The target is the chaperone NapD from Rhodospirillales, which in bacteria helps the periplasmic nitrate reductase mature; the sequence may be one domain of it.

Target: MGPEDIGELHIASLLVQRDPGQAGMVRDGLAGVPGAELQIEEGAKAIVTVEGASAGDIAEALTRIQLLPGVMSAVMVFHHQEAGEPDGGAERGVP

The binder is a small helical protein of 89 residues, and it is the first parent.

Starting design: SSEILKLIRRVLRFFLSNENKEEFIKAVKEVIDALEKSDDPELKELAKILRELLKDLRENGDDKEDKEEALIKLAAFLAILFRLIRRNQ

Computed backbone of the complex, before any changes:
Amino acid sequence: MGPEDIGELHIASLLVQRDPGQAGMVRDGLAGVPGAELQIEEGAKAIVTVEGASAGDIAEALTRIQLLPGVMSAVMVFHHQEAGEPDGGAERGVP
Amino acid sequence: SSEILKLIRRVLRFFLSNENKEEFIKAVKEVIDALEKSDDPELKELAKILRELLKDLRENGDDKEDKEEALIKLAAFLAILFRLIRRNQ
Repeated sequence: MGPEDIGELHIASLLVQRDPGQAGMVRDGLAGVPGAELQIEEGAKAIVTVEGASAGDIAEALTRIQLLPGVMSAVMVFHHQEAGEPDGGAERGVP
Repeated sequence: SSEILKLIRRVLRFFLSNENKEEFIKAVKEVIDALEKSDDPELKELAKILRELLKDLRENGDDKEDKEEALIKLAAFLAILFRLIRRNQ
């Protein structure tokens, strides 16, 4: 019943390890994971953020990333939760 | 603004390069200062989290494994911060 209009923002940061020679393959795979974004990579490590409307979305994205070809490991290092996006509830009052 | 985003991305590059941890920590402090000077209360709250993570790093000074974990948490949170700020741009 439309309760997700003011849904929460869940965002997590993952430390991903993969062979540097497979960086391109992993990057291509990440593009197919909704809410995932490669933030930076160097050598065998990459930092990836995932976002979603629920903790379940984060867990699903983590699992998909862990299973991507080329990924040796992916662990959630930090997670952050905010109240919903201000695009619908911002200070838009009209007197 | 884009200035804070540029600073955060540079700090993340310092972290991943693993060349100079003192420069990484100095750069994290610059991010904290920039966030605290913002008029945006959400950015100020995020600065508090970053400061707490930096404090944990200093208090774990002698244990190499705890220190490494604290550095990783700093970088992980900076990546989240980058995403959050860009989302509002």

No change in binding described here has been measured: structures and outcomes alike are computed.

The binder lies across strands of the target, mostly through helices 1 and 4. In helix 4, I80 sits at the centre, against the target's I11, A12, S13, F78 and H80. Around it, I72 meets L15 and V77, F77 meets F78, and L84 meets I11 and E82. A76 rests on V77, and its backbone hydrogen-bonds to S13. In helix 1, L12, F15 and L16 cover the target's I40 and I47. Helix 3 adds L53, against F78. Charge frames one side: the binder's R83, R86 and R87 form salt bridges with the target's E37 and E51.

Each candidate below is compared with the parent, the best design so far. Try to answer before reading on.

## A79L with F82L

Two mutations in helix 4 change A to L at position 79 and F to L at position 82. In the parent, A79 rests on the target's Q39, and F82 makes only slight contact with the same residue. If both mutations were made, would you call the result a stronger or weaker predicted binder?

Prediction: Weaker. The model does not settle on a reliable placement for this candidate, so no new contacts can be read. Leucine is bulkier than alanine and may crowd position 79, but the pair cannot show which mutation matters. The parent stays as it is.

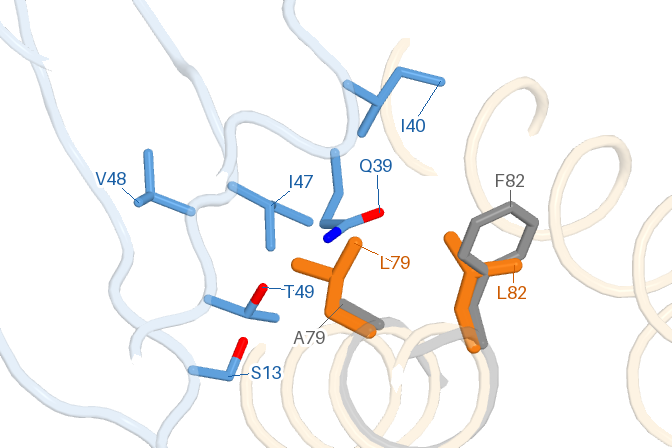
Close-up of A79L and F82L, laid onto the earlier design's pose, with the old side chains gray, the new ones orange and target residues including Q39, I40 and I47 blue. Only one of the repeated predictions is pictured each time, with dashes for its possible hydrogen bonds; the text goes by what most predictions agree on, which may be fewer bonds.

## S17K

This candidate changes S to K at position 17, near the end of helix 1. The parent's S17 has only marginal contact with the target's E42. Does S17K reduce predicted binding to the target?

Prediction: No, binding holds. K17 now lies against the target's E42, and the binder's R13 forms a salt bridge with that same residue, while R87 no longer touches L9. Positive charge suits an acidic neighbour, but the gain may be offset by the loss elsewhere. The mutation is not carried forward.

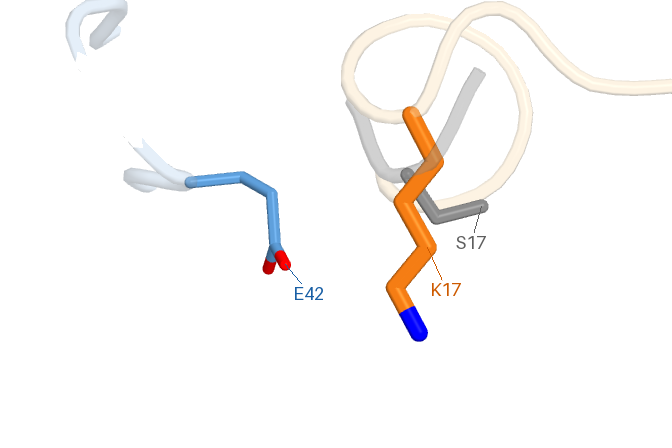
Close-up of S17K beside the target's E42.

## A79N

Here A becomes N at position 79, with nothing else altered. As before, A79 rests on the target's Q39 in the parent. I'd welcome your opinion on whether A79N pushes the predicted affinity of the binder up or down.

Prediction: Down. Again the modelled placement is too uncertain to yield contacts. Asparagine is larger than alanine as well as polar, so lack of room at this position is a possible reason. The parent keeps its alanine.

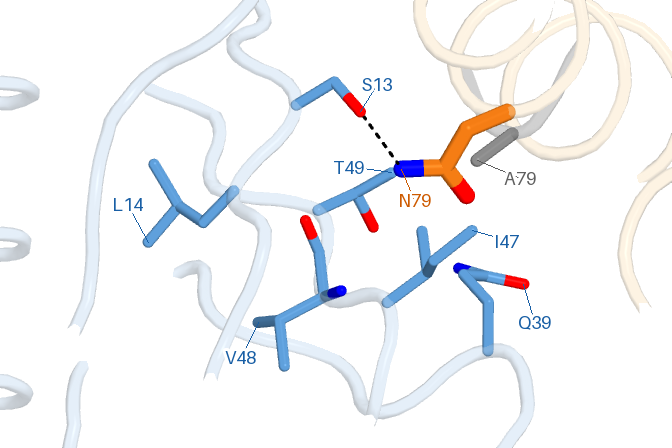
Close-up of A79N, with target residues including S13, Q39 and I47.

## L16M

The mutation is L to M at position 16 in helix 1. The parent's L16 touches four target residues: I40, E41, E42 and I47. Classify the predicted effect of L16M on interface affinity: enhancing, neutral, or detrimental?

Prediction: Enhancing, and by a large margin. Yet M16 itself keeps only I40. Elsewhere, A76 now also reaches F78, and the side chain of R83 hydrogen-bonds to the backbone of T49. Methionine is still hydrophobic, which suits I40, but the contacts do not account for so large a gain. M16 is carried forward into a new parent.

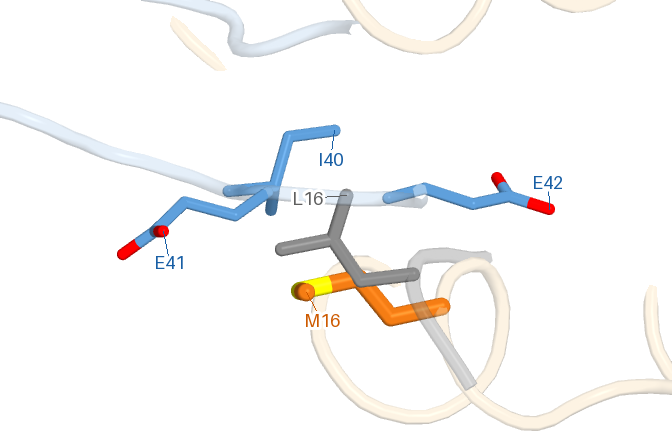
Close-up of L16M, with the old binder laid onto the new pose, near the target's I40, E41 and E42.

## R83K with L84S

Two neighbours in helix 4 change together: R to K at position 83 and L to S at position 84. In the parent, R83 forms salt bridges with the target's E37 and E51, rests on E51, and hydrogen-bonds to T49 and to the backbone of G35 and T49. L84 sits against I11 and H80. Judge the double variant: does predicted binding to the target drop?

Prediction: Yes, it drops a long way. K83 keeps both salt bridges and lies against I11 and T49, but loses the arginine's hydrogen bonds. S84 hydrogen-bonds to E82 and no longer covers I11 or H80. Replacing a hydrophobic side chain with a small polar one may be part of the cost, though the two mutations are not separated. Neither is kept.

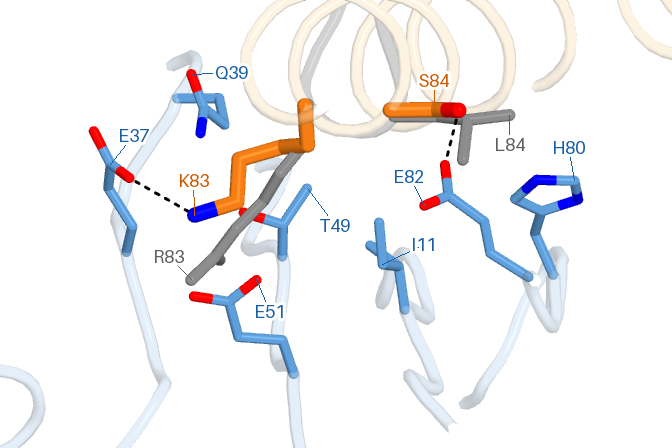
Close-up of R83K and L84S, with target residues including I11, E37, E51, H80 and E82.

## R9N

At position 9 in helix 1, R becomes N. The parent's R9 uses its side chain to hydrogen-bond to the target's Q39, including that residue's backbone. If R9N were made, would you call the result a stronger or weaker predicted binder?

Prediction: Neither; comparable to before. N9 has no lasting contact with the target. Asparagine is shorter than arginine, which may be why it does not keep the link to Q39, and the modelled interface seems to manage without it. R9 remains in the parent.

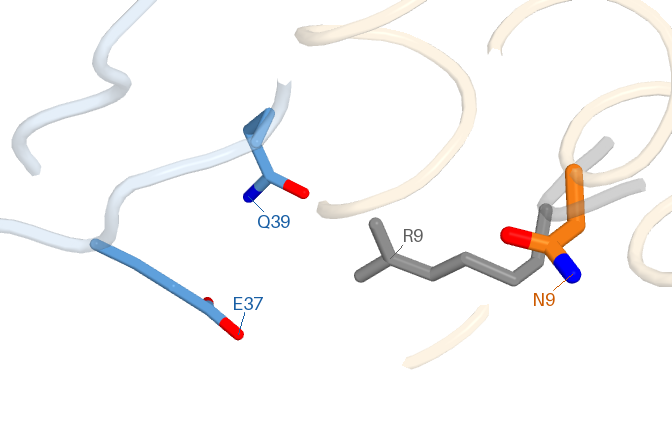
Close-up of R9N, with the target's E37 and Q39.

## F24I

This mutation, F to I at position 24, falls in helix 2. The parent's F24 has no lasting contact with the target. Does F24I reduce predicted binding?

Prediction: No, it increases it. I24 does not touch the target either, so the contacts offer no explanation. Isoleucine is smaller than phenylalanine and still hydrophobic, so the benefit may come from within the binder itself. I24 joins M16 in the new parent.

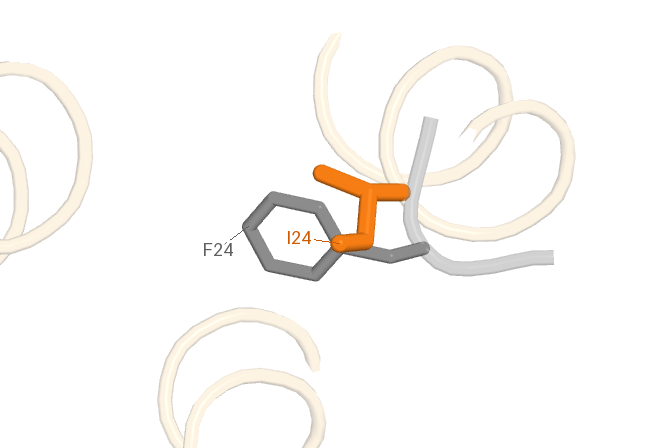
Close-up of F24I, where no target residue is close enough to be drawn.

## R13E with R83V

The next candidate makes two mutations: R to E at position 13 in helix 1, and R to V at position 83 in helix 4. R13 has no lasting contact in this parent. R83 is busy: it rests on the target's I11 and E51, forms salt bridges with E37 and E51, and hydrogen-bonds to T49 and to the backbone of G35 and T49. Would you expect this pair to push the predicted affinity up or down?

Prediction: Up. E13 still meets nothing on the target. V83 gives up every charged and hydrogen-bonded contact and lies against I11 and T49. A hydrophobic valine suits I11, which may help, but the gain belongs to the pair and cannot be assigned to either mutation. Both E13 and V83 enter the new parent.

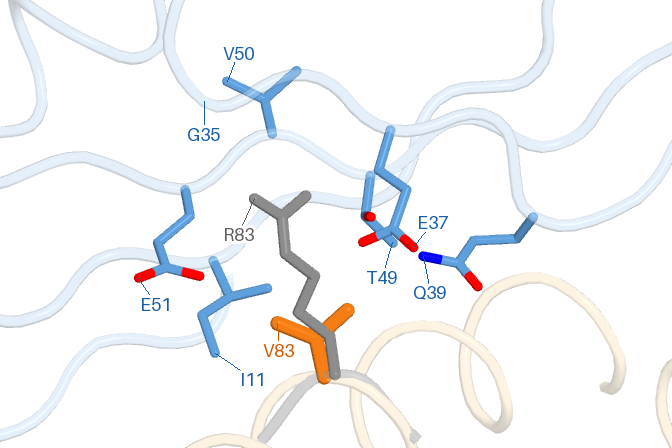
Close-up of R83V, with target residues including I11, E37, T49 and E51.

## L53F with R86M

One mutation is in helix 3, L to F at position 53; the other is in helix 4, R to M at position 86. The parent's L53 sits against the target's F78, and R86 forms a salt bridge with E37. Classify the predicted effect of the pair: enhancing, neutral, or detrimental?

Prediction: Detrimental, and severely so. F53 still meets F78, while M86 has no lasting contact. In helix 1, E13 now touches I40 and L12 no longer does. Uncharged methionine cannot pair with the acidic E37, a likely part of the loss, though L53F may contribute too. The parent is unchanged.

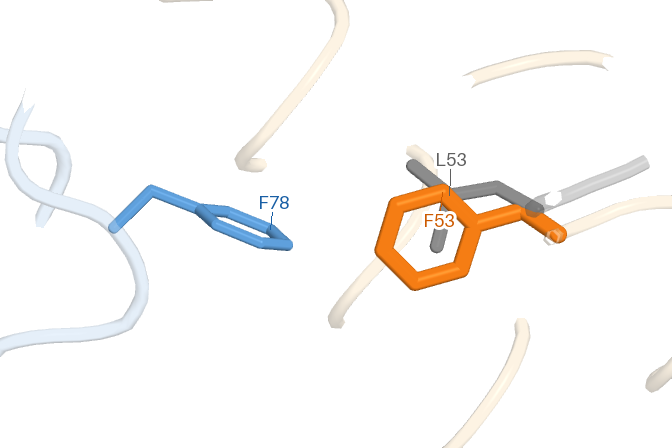
Close-up of L53F beside the target's F78.

## E42R with K73E

Both chains have an E42; here it is the binder's, in helix 3, that changes to R. At the same time K becomes E at position 73 in helix 4. In the parent, the binder's E42 sits near the target's E82, like charge facing like, and K73 rests on F78. Judge this variant: does predicted binding to the target drop?

Prediction: No, it holds steady. R42 forms salt bridges with the target's E82 and E85, and E73 still rests on F78. Opposite charges should suit R42 better than E42, yet the pair as a whole brings no clear gain. Neither mutation is carried forward.

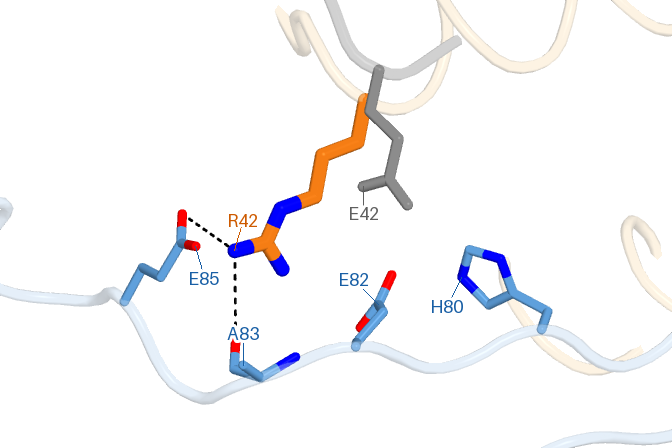
Close-up of E42R, with the target's H80, E82, A83 and E85.

## S17K on the current parent

S to K at position 17 returns, now on a parent that carries E13, M16, I24 and V83. In this setting S17 has no lasting contact with the target. Would you call the result a stronger or weaker predicted binder?

Prediction: Neither; about level with the parent. K17 finds no lasting contact either. With the side chain away from the target before and after, a small effect is unsurprising. S17 stays.

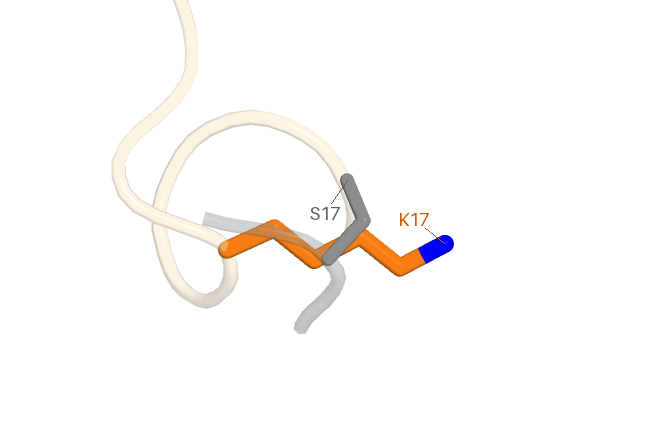
Close-up of S17K on the current parent, where no target residue is close enough to be drawn.

## E68V with I80V

Two helix 4 residues become valine: E at position 68 and I at position 80. The parent's E68 forms a salt bridge with the target's K45. I80 sits among I11, A12, S13, F78 and H80. Does this pair reduce predicted binding?

Prediction: No, binding holds. V68 has no lasting contact, so the link to K45 is gone. V80 keeps all its neighbours but F78, and K73 also leaves F78. Valine is smaller than isoleucine but equally nonpolar, which may be why the centre tolerates it. The parent keeps E68 and I80.

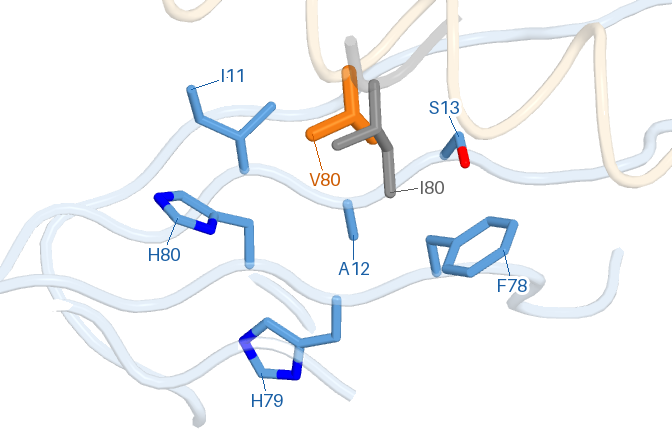
Close-up of I80V, with target residues including I11, A12, S13, F78 and H80.

## L84I

A single mutation turns L into I at position 84 in helix 4. The parent's L84 sits against the target's I11 and H80. Does L84I push the predicted affinity of the binder up or down?

Prediction: Neither direction, it seems. I84 keeps H80 but loses I11, and K73 no longer touches F78. Isoleucine matches leucine in size and hydrophobic character, a plausible reason for the small effect. L84 stays in the parent.

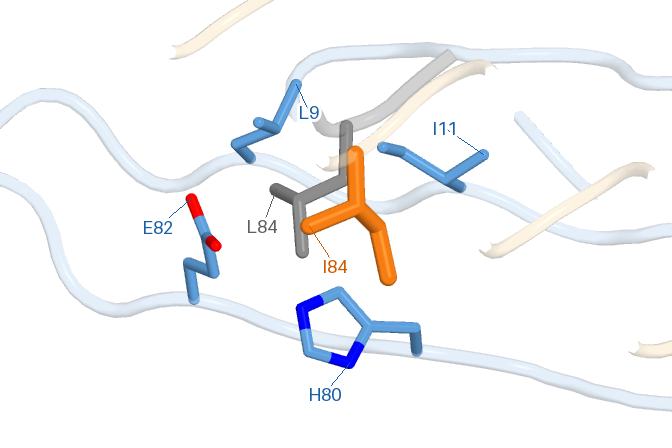
Close-up of L84I, with the target's L9, I11, H80 and E82.

## M16W with I80L

This candidate changes M to W at position 16 in helix 1 and I to L at position 80 in helix 4. M16 touches the target's I40 and E41; I80 covers I11, A12, S13, F78 and H80. Classify the predicted effect: enhancing, neutral, or detrimental?

Prediction: Neutral. W16 adds E42 to its contacts, L80 loses only S13, and A76 gains I47. All the new side chains are largely hydrophobic, like the old ones, which may explain why little changes. Neither mutation replaces what the parent has.

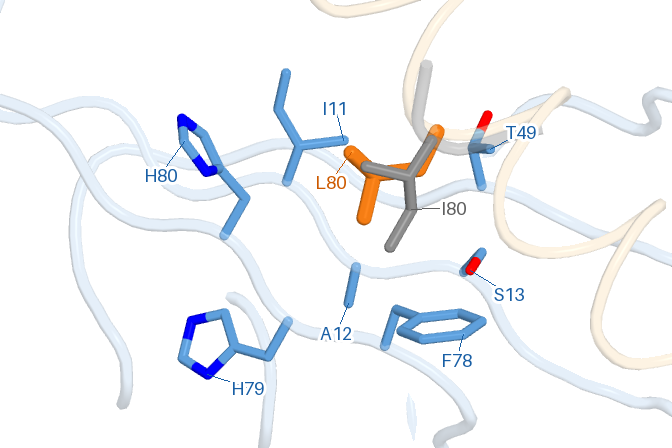
Close-up of I80L, with target residues including I11, A12, S13, F78 and H80.

## L12M

In helix 1, L becomes M at position 12. The parent's L12 rests on the target's I40. Judge the L12M variant: does predicted binding to the target drop?

Prediction: No, it holds steady. M12 keeps I40 and adds Q39, while A76 gains I47. One hydrophobic side chain replaces another, and the extra contacts bring no clear benefit. L12 is retained.

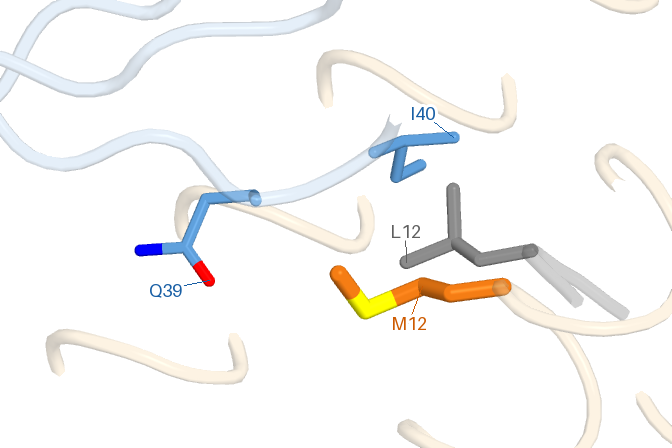
Close-up of L12M, with the target's Q39 and I40.

## R86F

Position 86 in helix 4 changes from R to F, this time alone. R86 forms a salt bridge with the target's E37 in the parent. Would you call the result a stronger or weaker predicted binder?

Prediction: Weaker. F86 has no lasting contact with the target, and L12 loses its hold on I40. Phenylalanine carries no charge to pair with E37, the likeliest reason for the loss. R86 stays.

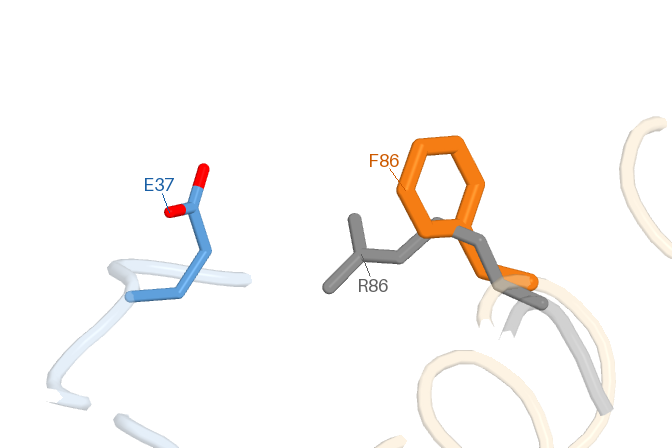
Close-up of R86F beside the target's E37.

## F77V

F becomes V at position 77 in helix 4. The parent's F77 rests on the target's F78. Does F77V reduce predicted binding?

Prediction: No, binding holds. V77 still meets F78. Around it, L53, K73 and A76 lose F78, while the binder's I49 gains it and the binder's E42 touches E82. Valine is smaller but still hydrophobic, which may be enough here. F77 remains in the parent.

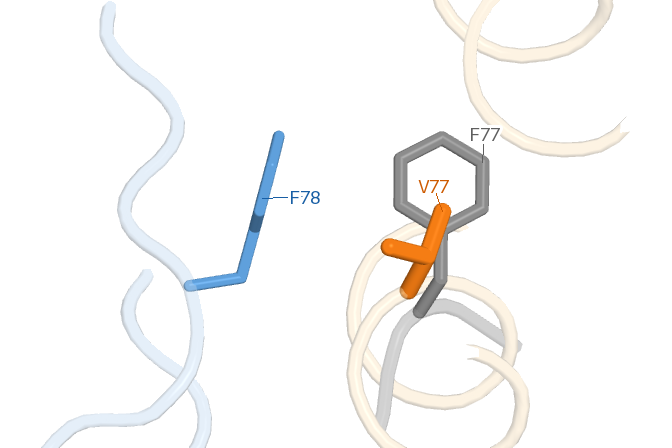
Close-up of F77V beside the target's F78.

## The overall best

The best design is the parent carrying R13E, L16M, F24I and R83V. It is predicted to bind far better than the starting design.

Final design: SSEILKLIRRVLEFFMSNENKEEIIKAVKEVIDALEKSDDPELKELAKILRELLKDLRENGDDKEDKEEALIKLAAFLAILFVLIRRNQ

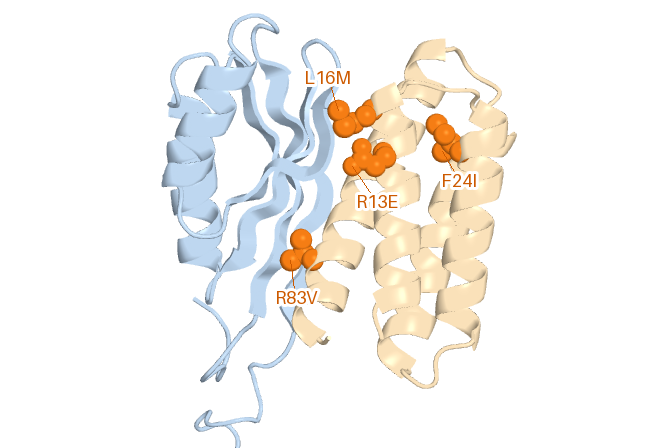
The whole final complex, target pale blue and binder pale orange, with the side chains that differ from the start as orange spheres.

## What this target wants from a binder

The predictions favor a hydrophobic stripe along helix 4. I72, F77, I80 and L84 cover the target's L15, F78, I11 and H80, with A76 close beside them. Modest swaps among hydrophobic side chains are tolerated at 77 and 84, and at 80 within pairs. A polar residue at 84 looks risky, although L84S was tried only alongside R83K.

Helix 1 should offer hydrophobic side chains to the target's I40. Methionine at 16 is strongly favored over leucine, for reasons the contacts leave unclear, while leucine and methionine are about equal at 12.

Position 79 favors small alanine: asparagine alone is predicted to be worse, as is leucine paired with F82L.

Position 86 wants a positive charge facing E37. Phenylalanine alone weakens the predicted binding, and methionine does so in a pair. R87 also meets an acid, E51, but was never varied.

Not every polar contact earns its place. R9 can lose its hydrogen bonds without a clear penalty, and R83 gives way to valine in a pair that improves the prediction. Nor does every gain come from the interface: F24I helps without touching the target. Keep the hydrophobic centre covered, keep 79 small and 86 positive, and do not judge a mutation by its number of contacts alone.